Q: The target is a YopX family protein from Paenibacillus: MVREIIFRGQRIDNGEWVFGYYWQNCGGAFIQSREGSVYAGIHEVNPDTVGQYFGLKDAIETKLFPGDIIKTKHVRSTGEGFEIEDYEKIGVLEYYHGYHFGPRLRWKKGHMMIPNTSTLWRLKAEVLGSIYENPELIEV

The starting design is an 86-residue minibinder: QDVAESENARIRWRQGDGVVDVTVDRFAEDEPDPDTPLETLTLRVRAPAGRRLFNAYVEDDNLVLLFVRADGELLEISVNLERALR

Structure prediction before any mutation:
């Protein structure tokens, strides 16, 4: 499946996210917003916040980008296999470059999985925010 | 045969009748060679009745297995890799 090519970044003038085509030059980093059939403006963005759509979605079809903070709901067996425990994890979606490279959902150093949309759907994934807006969520 | 990847680990499995055969390759943290794991562990894990192994990952010394339940949700079962010595 060919994924849409979409970037996001936070505008330097107001901190709001814009989505669309990304470029940079010696004058700065920019995104031309894309709103379906309507002309959209060009905005200068903070290059540190720029990320490309992973081609992944959360359980309600929200498109996922590097830096997104994701809550997932898990069910585990607690021993003899008759008791089950519900629990939640909160992790950050990011690029991983090691044995392989690509998107990873990381809960803490060394604790991660390689996400796909089916797994995220089954784990009831929900975007809570981003590391740029909510850095405190990944420290808890 | 299915494959999953975790930080510094590759997990492969084959679903059998009531069991899952799992192979875990562990790799170096720096400059890993995907063709040359540091170690390879092989496990046979009892599968929950009627459930298919969907995904897996490694957390420290635990292999976490994600089985698809009849209702479509995932059930996690953890296996300690140190206690699964060959």

How does it sit?

A: All structures and outcomes here are computed, and none has been checked by experiment. Binder Leu75 and Glu76 lie along the target strand from His74 to Ser77. Binder Phe54 and Leu74 rest on the target helix from Ser118 to Leu123, while Tyr57 covers target Trp107 and Met113. The binder's first strand and nearby loops gather around target Tyr99. Each candidate adds mutations to the incumbent, the best design so far.

Q: Do Gly72 to Phe and Glu76 to Phe improve on the starting design?

A: No, they are a large predicted step backward. Gly72's backbone hydrogen-bonded to target Arg122, and Glu76's side chain to target His74 and Tyr87. Phenylalanine cannot replace those side-chain bonds, but the candidate has no reliable pose, so the cause is uncertain.

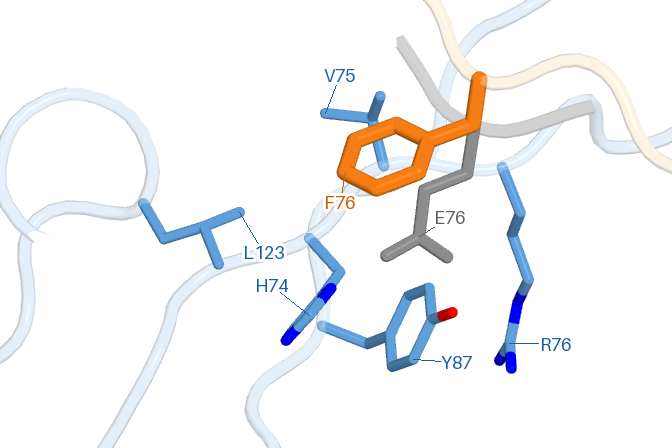
Glu76 to Phe near target His74, Arg76 and Tyr87, with the old side chain gray, the new one orange and target residues blue. In every panel, a dashed line is a polar contact in that particular model; some don't hold up in repeat predictions, and the text doesn't count them.

Q: Do Phe54 to Glu and Leu74 to Ile sacrifice binding strength?

A: No, predicted strength improves, and this becomes the incumbent. Phe54 only packed against the target helix, whereas glutamate hydrogen-bonds to its Ser118 and Thr119 and forms a salt bridge with Arg122. Ile74 keeps leucine's contacts with target Arg122 and Leu123 and adds Thr119. Either mutation could be responsible.

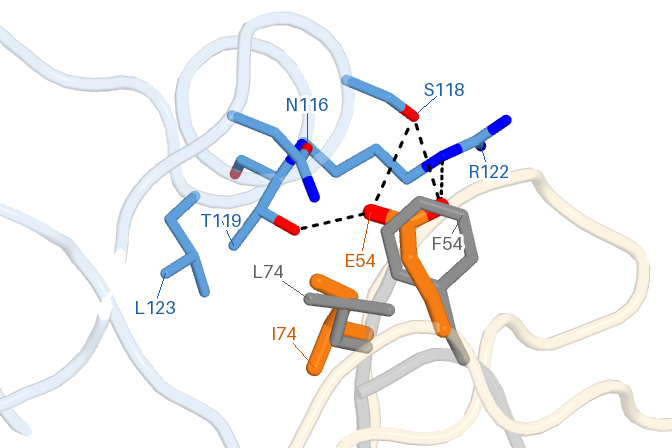
Phe54 to Glu and Leu74 to Ile beside target Ser118, Thr119, Arg122 and Leu123.

Q: Sort Glu31 to Ala, Asn55 to Phe and Leu66 to Met: stronger binder, weaker binder or no change?

A: Weaker, by prediction. Asn55 hydrogen-bonded to target Thr119 and the Ile114 backbone, and phenylalanine offers only packing, which may explain the loss. Met66 settles against target Leu123, which leucine only grazed. Position 31 makes no lasting contact.

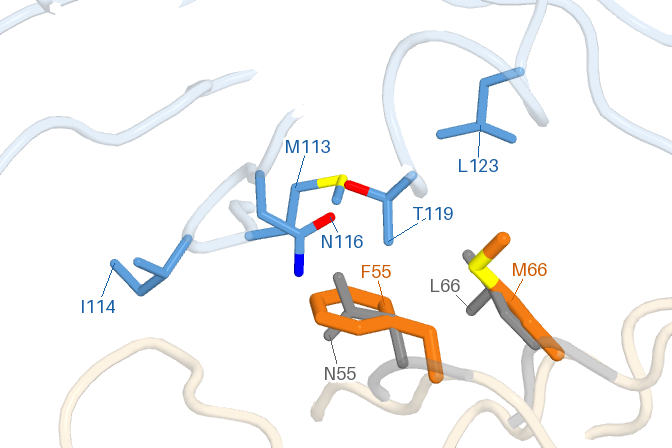
Asn55 to Phe and Leu66 to Met near target Met113, Ile114, Thr119 and Leu123.

Q: Are Ala9 to Gln and Arg69 to Tyr bad news for binding?

A: Neither good nor bad in the model. Position 9 holds target Tyr99 through a backbone hydrogen bond, which glutamine preserves. Neither residue at 69 steadily touches the target.

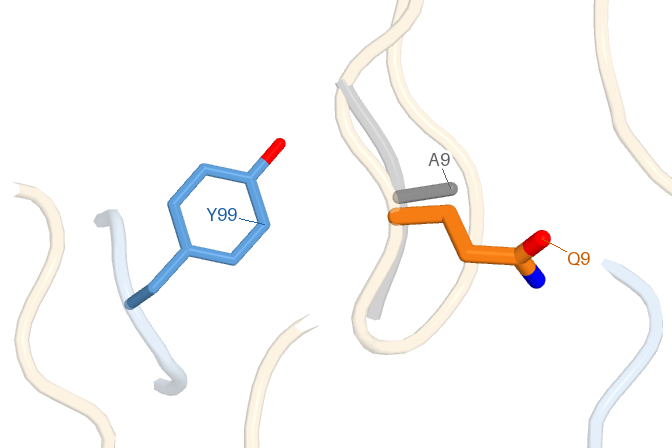
Ala9 to Gln beside target Tyr99.

Q: Does binding suffer with Pro32 to Ser and Glu59 to Arg?

A: Yes, predicted binding suffers. Glu59 paired with target Lys89 and hydrogen-bonded to His111. Arginine loses both bonds and brings positive charge toward the lysine. Ser32 also gives up most of proline's packing on target Tyr99, so both may contribute.

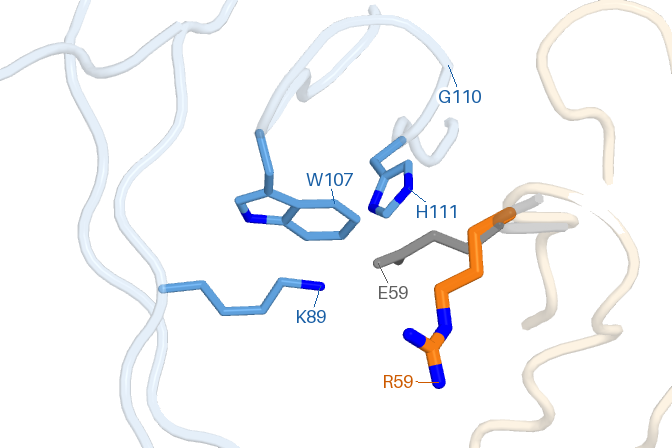
Glu59 to Arg near target Lys89 and His111.

Q: Is the candidate with Glu5 to Tyr, Asn8 to Gly and Leu66 to Met an improvement?

A: No, it is predicted to be on par. Tyr5 still packs against target Tyr99 and His100 but loses glutamate's bonds to His100 and Ile114. Gly8 drops a backbone bond to target Tyr96. Met66 gains packing on target Met113 and Leu123, and new contacts with target Arg76 may also offset the losses.

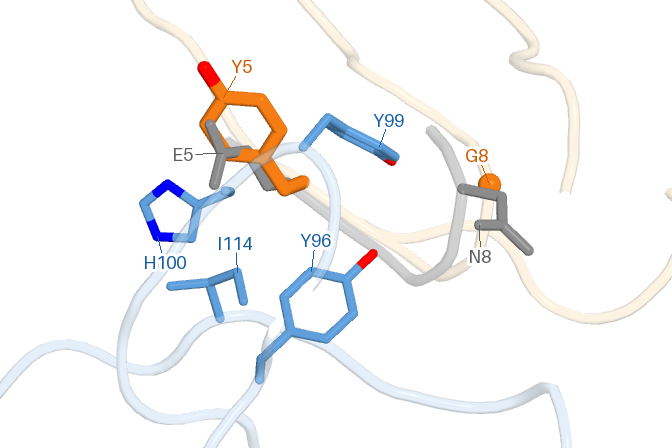
Glu5 to Tyr and Asn8 to Gly near target Tyr96, Tyr99, His100 and Ile114.

Q: Do Glu5 to Gln and Glu54 to Tyr cost binding strength?

A: Yes, a great deal of predicted strength. Gln5 keeps most contacts, losing the hydrogen bond to target His100. Tyr54 still bonds to target Ser118 but loses the bonds to Thr119 and Arg122. Its bulky ring may fit poorly at this helix.

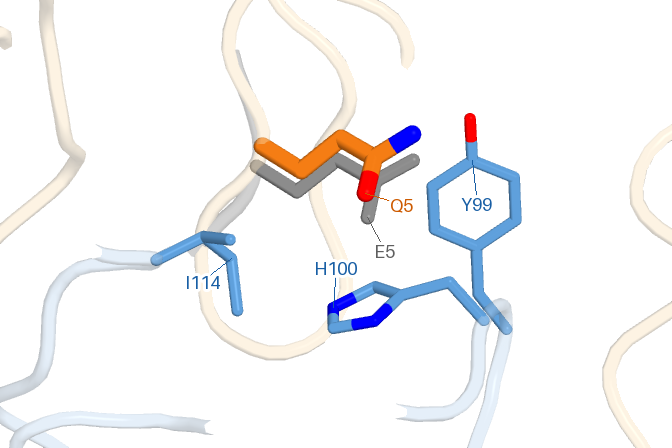
Glu5 to Gln beside target Tyr99, His100 and Ile114.

Q: Stronger, weaker or unchanged for Ser6 to Ala, Ala9 to Asn and Glu54 to Leu?

A: Essentially unchanged in the model. Ala6 loses serine's bond to the target Met112 backbone, while Asn9 keeps the backbone bond to target Tyr99. Leu54 gives up all of glutamate's polar bonds yet packs against target Ser118 and Thr119, suggesting that a good fit can substitute for them.

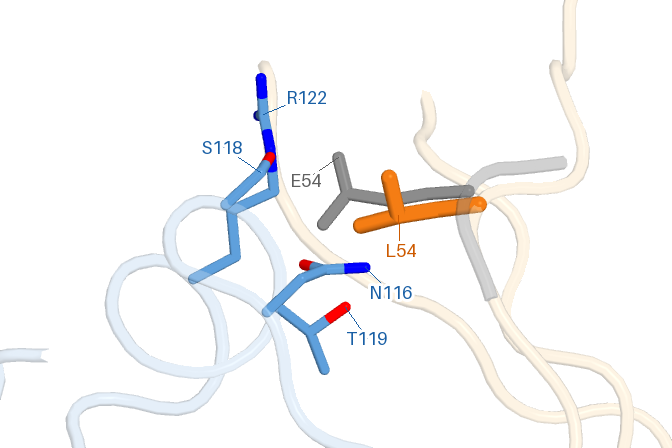
Glu54 to Leu near target Ser118, Thr119 and Arg122.

Q: Do Ser6 to Val and Gly72 to Trp spell trouble?

A: Yes, predicted binding falls sharply. Val6 trades its hydrogen bond to target Met112 for packing and a backbone bond to Tyr99. Trp72 retains the backbone bond to target Arg122. These contacts hardly explain the drop, though replacing glycine with something so large could strain the binder.

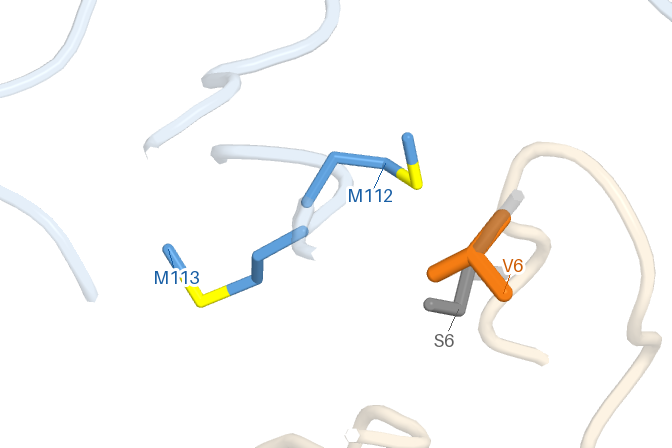
Ser6 to Val beside target Met112 and Met113.

Q: Are Glu54 to Asp, Tyr57 to Val and Glu76 to Asp bad news?

A: Yes, very bad for predicted binding. All three shorten a side chain. Asp54 keeps only a bond to target Thr119, and Val57 no longer covers target Trp107 and Met113. Asp76 still bonds to target His74 and Tyr87 but loses its backbone bond to Ser77. Lost reach is a plausible common cause.

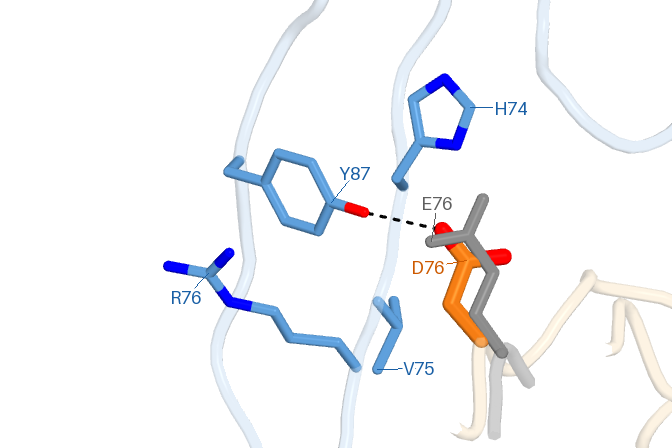
Glu76 to Asp near target His74, Val75, Arg76 and Tyr87.

Q: Do Glu54 to Asp and Ile74 to Leu beat the incumbent?

A: No, they are a predicted step backward. Leu74 touches the same target residues as isoleucine. Asp54 bonds to target Ser118 and Thr119 but loses the packing, the bond to the Thr119 backbone and the Arg122 salt bridge. The right charge seems insufficient on a shorter side chain.

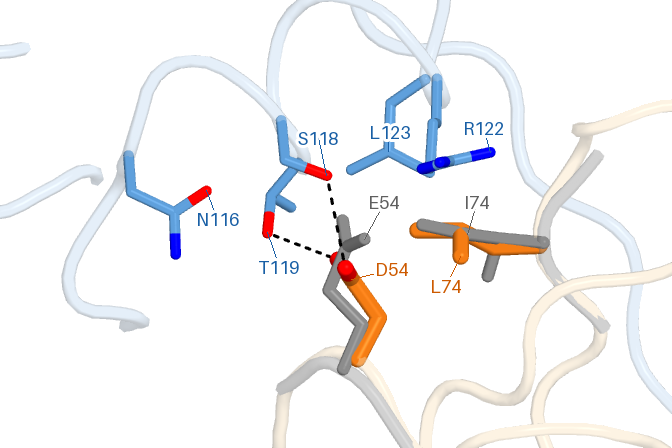
Glu54 to Asp and Ile74 to Leu beside target Ser118, Thr119, Arg122 and Leu123.

Q: Is strength sacrificed by Glu5 to Asp, Glu54 to Leu and Tyr57 to Phe?

A: No, predicted strength is preserved. Asp5 hydrogen-bonds to target Tyr99 instead of His100, and Leu54 again packs against target Ser118 and Thr119. Phe57 covers target Trp107 and Met113 as tyrosine did, so the ring appears to matter more than the hydroxyl.

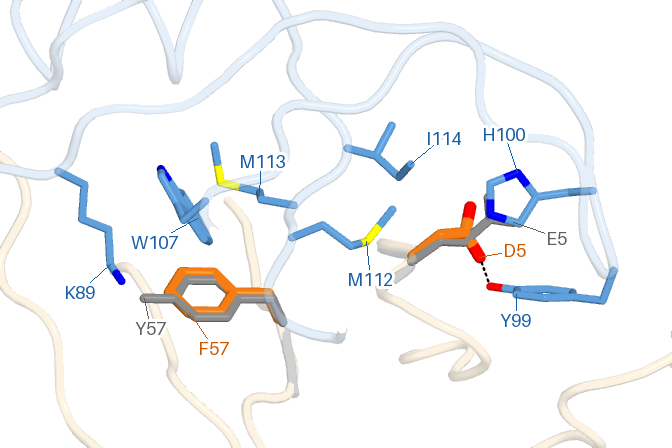
Glu5 to Asp and Tyr57 to Phe near target Tyr99, His100, Trp107 and Met113.

Q: Where do Arg10 to Lys, Glu59 to Asp and Val68 to Ala fall: stronger, weaker or unchanged?

A: Weaker, in the model. Asp59 keeps its bonds to target Lys89 and His111, and Ala68 still touches target Arg122. Lys10 loses most of the packing on target Tyr99, and binder Glu73 loses its salt bridge with target Lys124. No single cause stands out.

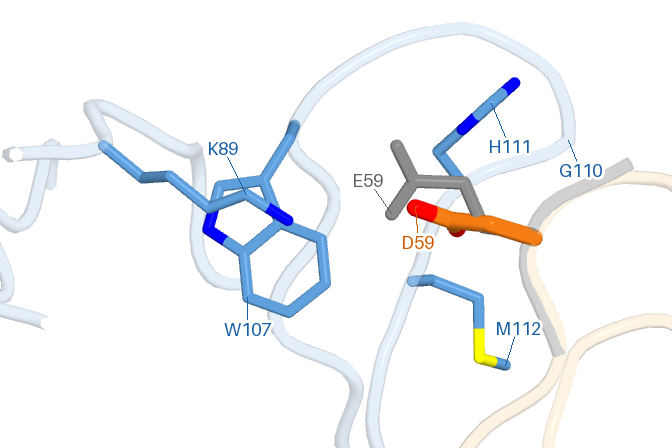
Glu59 to Asp near target Lys89 and His111.

Q: Are Glu5 to Met, Glu7 to Ser and Tyr57 to Phe harmful?

A: They are predicted to be neither harmful nor helpful. Met5 keeps the packing on target Tyr99, His100 and Ile114 without hydrogen bonds, and Phe57 retains tyrosine's contacts. Ser7 loses the salt bridge with target Arg104, which therefore looks dispensable here.

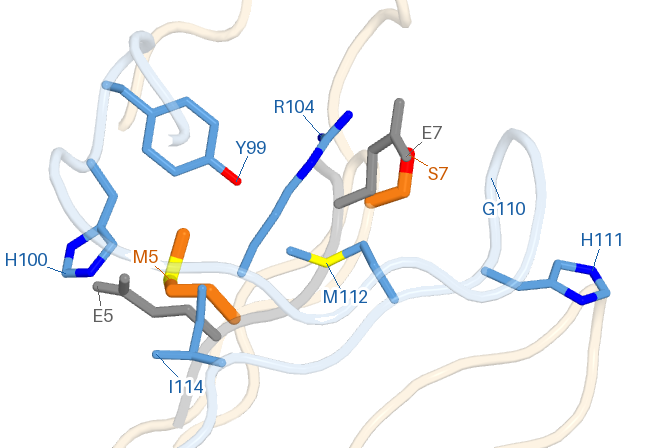
Glu5 to Met and Glu7 to Ser near target Tyr99, His100, Arg104 and Gly110.

Q: Do Glu7 to Lys, Gly72 to Met and Glu73 to Asn hurt binding?

A: Yes, modelled binding declines. Lys7 replaces the salt bridge to target Arg104 with a potentially repulsive charge, and Asn73 loses the one to target Lys124. Met72 keeps its backbone bond to target Arg122. Removing two acids from this basic surface may be the problem, as may replacing the glycine.

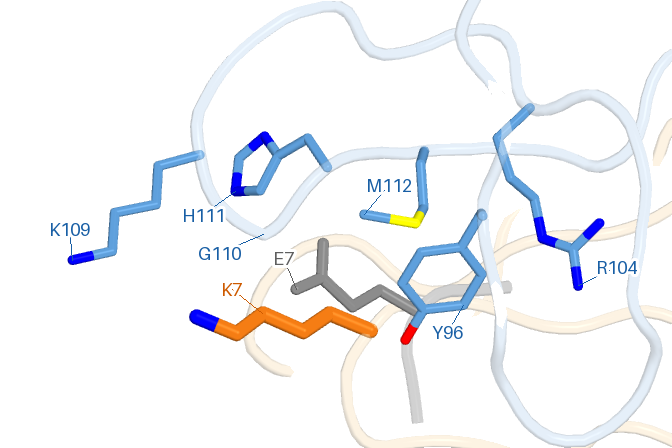
Glu7 to Lys near target Arg104, Gly110 and Met112.

Q: Are Glu5 to Tyr, Phe27 to Leu and Arg86 to Gln an improvement?

A: Yes, a predicted improvement, and they are carried forward. Tyr5 exchanges hydrogen bonding for an aromatic surface against target Tyr99, His100 and Ile114. Leu27 packs on that Tyr99 as phenylalanine did, and binder Ser6 gains a backbone bond to it. Position 86 has no steady contact, and binder Glu54 loses its salt bridge. Tyr5 also appeared in a neutral candidate, so it cannot take sole credit.

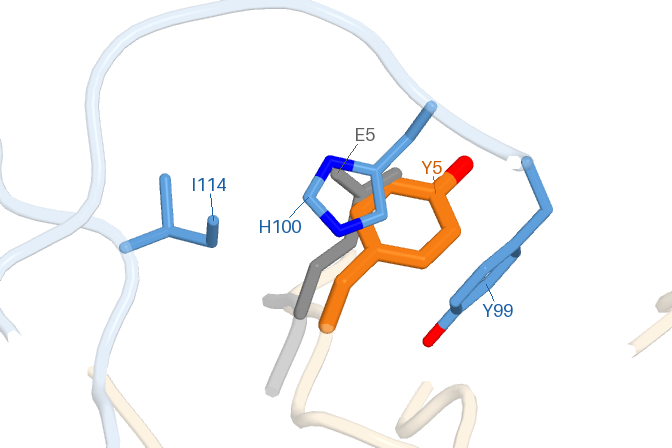
Glu5 to Tyr beside target Tyr99, His100 and Ile114.

Q: Do Arg52 to Tyr, Glu54 to Ala and Glu76 to Ile give up strength?

A: Yes, predicted strength drops. Tyr52 removes a positive charge near target Arg122, but Ala54 scarcely reaches the helix. Ile76 keeps the backbone pairing with target Val75 and Ser77 while losing the bonds to His74 and Tyr87. These losses probably outweigh any relief from repulsion.

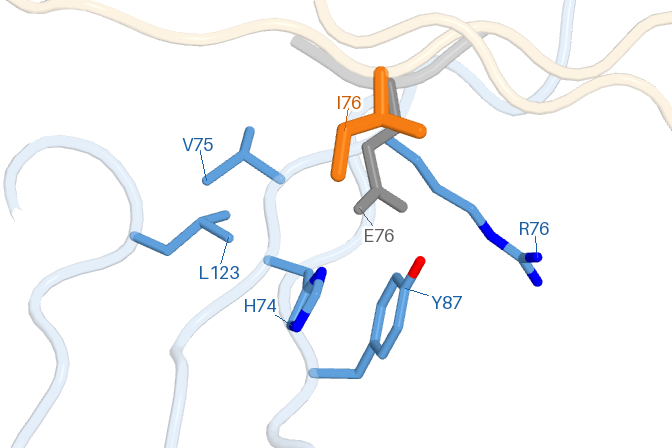
Glu76 to Ile near target His74, Val75, Arg76 and Tyr87.

Q: Which bin takes Arg51 to Met, Tyr57 to Glu and Leu66 to Ile: stronger, weaker or no change?

A: Much weaker, as computed. Positions 51 and 66 have little or no target contact either way. Glu57 gains a salt bridge with target Lys89 and still touches Trp107, but leaves Met113. A charge seems a poor substitute for a ring on this hydrophobic patch.

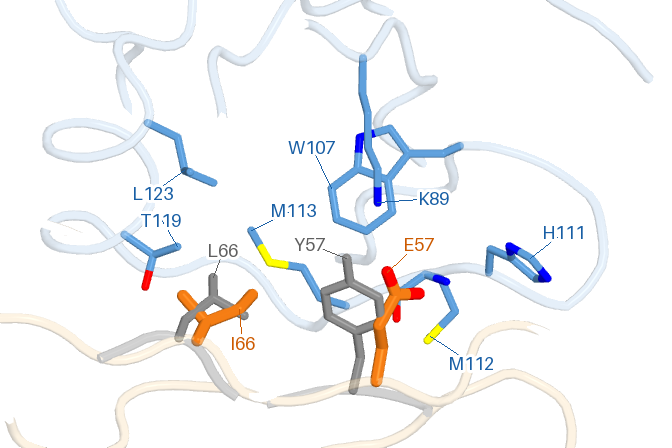
Tyr57 to Glu and Leu66 to Ile near target Lys89, Trp107, Met113 and Leu123.

Q: Are Ala9 to Val, Glu54 to Lys and Tyr57 to His bad news?

A: Yes, the predicted loss is large. Val9 loses the backbone bond to target Tyr99. Lys54 retains only a bond to target Ser118 and puts positive charge near Arg122. His57 still covers target Trp107 and Met113, so the other two mutations are likelier causes.

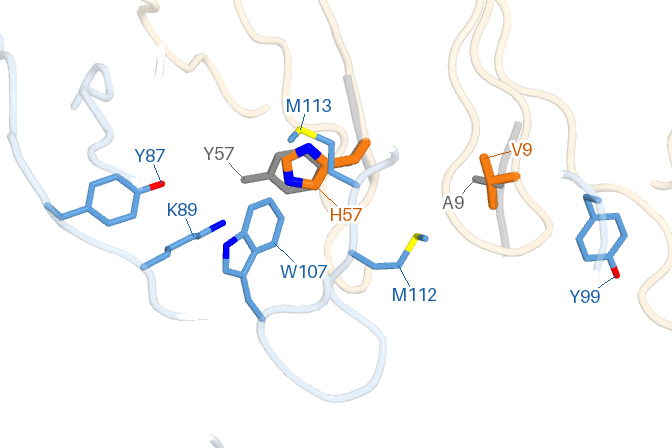
Tyr57 to His and Ala9 to Val near target Tyr99, Trp107 and Met113.

Q: Which design comes out best?

A: The one combining Glu5 to Tyr, Phe27 to Leu, Phe54 to Glu, Leu74 to Ile and Arg86 to Gln. Its modelled interface is confident, and it is predicted to bind far better than the start.

Its sequence is: QDVAYSENARIRWRQGDGVVDVTVDRLAEDEPDPDTPLETLTLRVRAPAGRRLENAYVEDDNLVLLFVRADGEILEISVNLERALQ

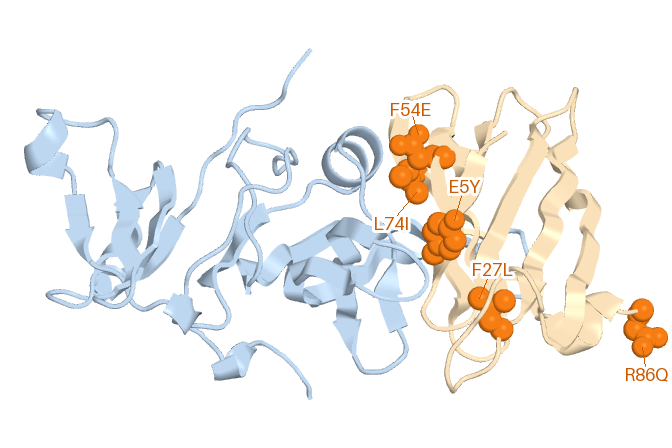
The final complex, with the target pale blue, the binder pale orange and side chains that differ from the start as orange spheres.

Q: What does this target want from a binder?

A: Mutations came in groups, so single-position preferences are inferences. At the target helix, the predictions favor binder Glu54, with leucine tolerated, alongside Asn55 for hydrogen bonding and Ile74 for packing. They favor tyrosine or phenylalanine at 57 over target Trp107 and Met113, and Glu76 bonding to target His74 and Tyr87. Acids at 59 and 73 complement target Lys89 and Lys124. Around target Tyr99, binder Tyr5, Leu27 and Pro32 supply packing, though position 5 accepts varied side chains.

The predictions argue against enlarging Gly72, making 76 hydrophobic, putting valine or glutamate at 57, or using aspartate, alanine or tyrosine at 54. They also disfavor positive charge at 7, 54 and 59, where the binder faces the target's own arginines and lysines.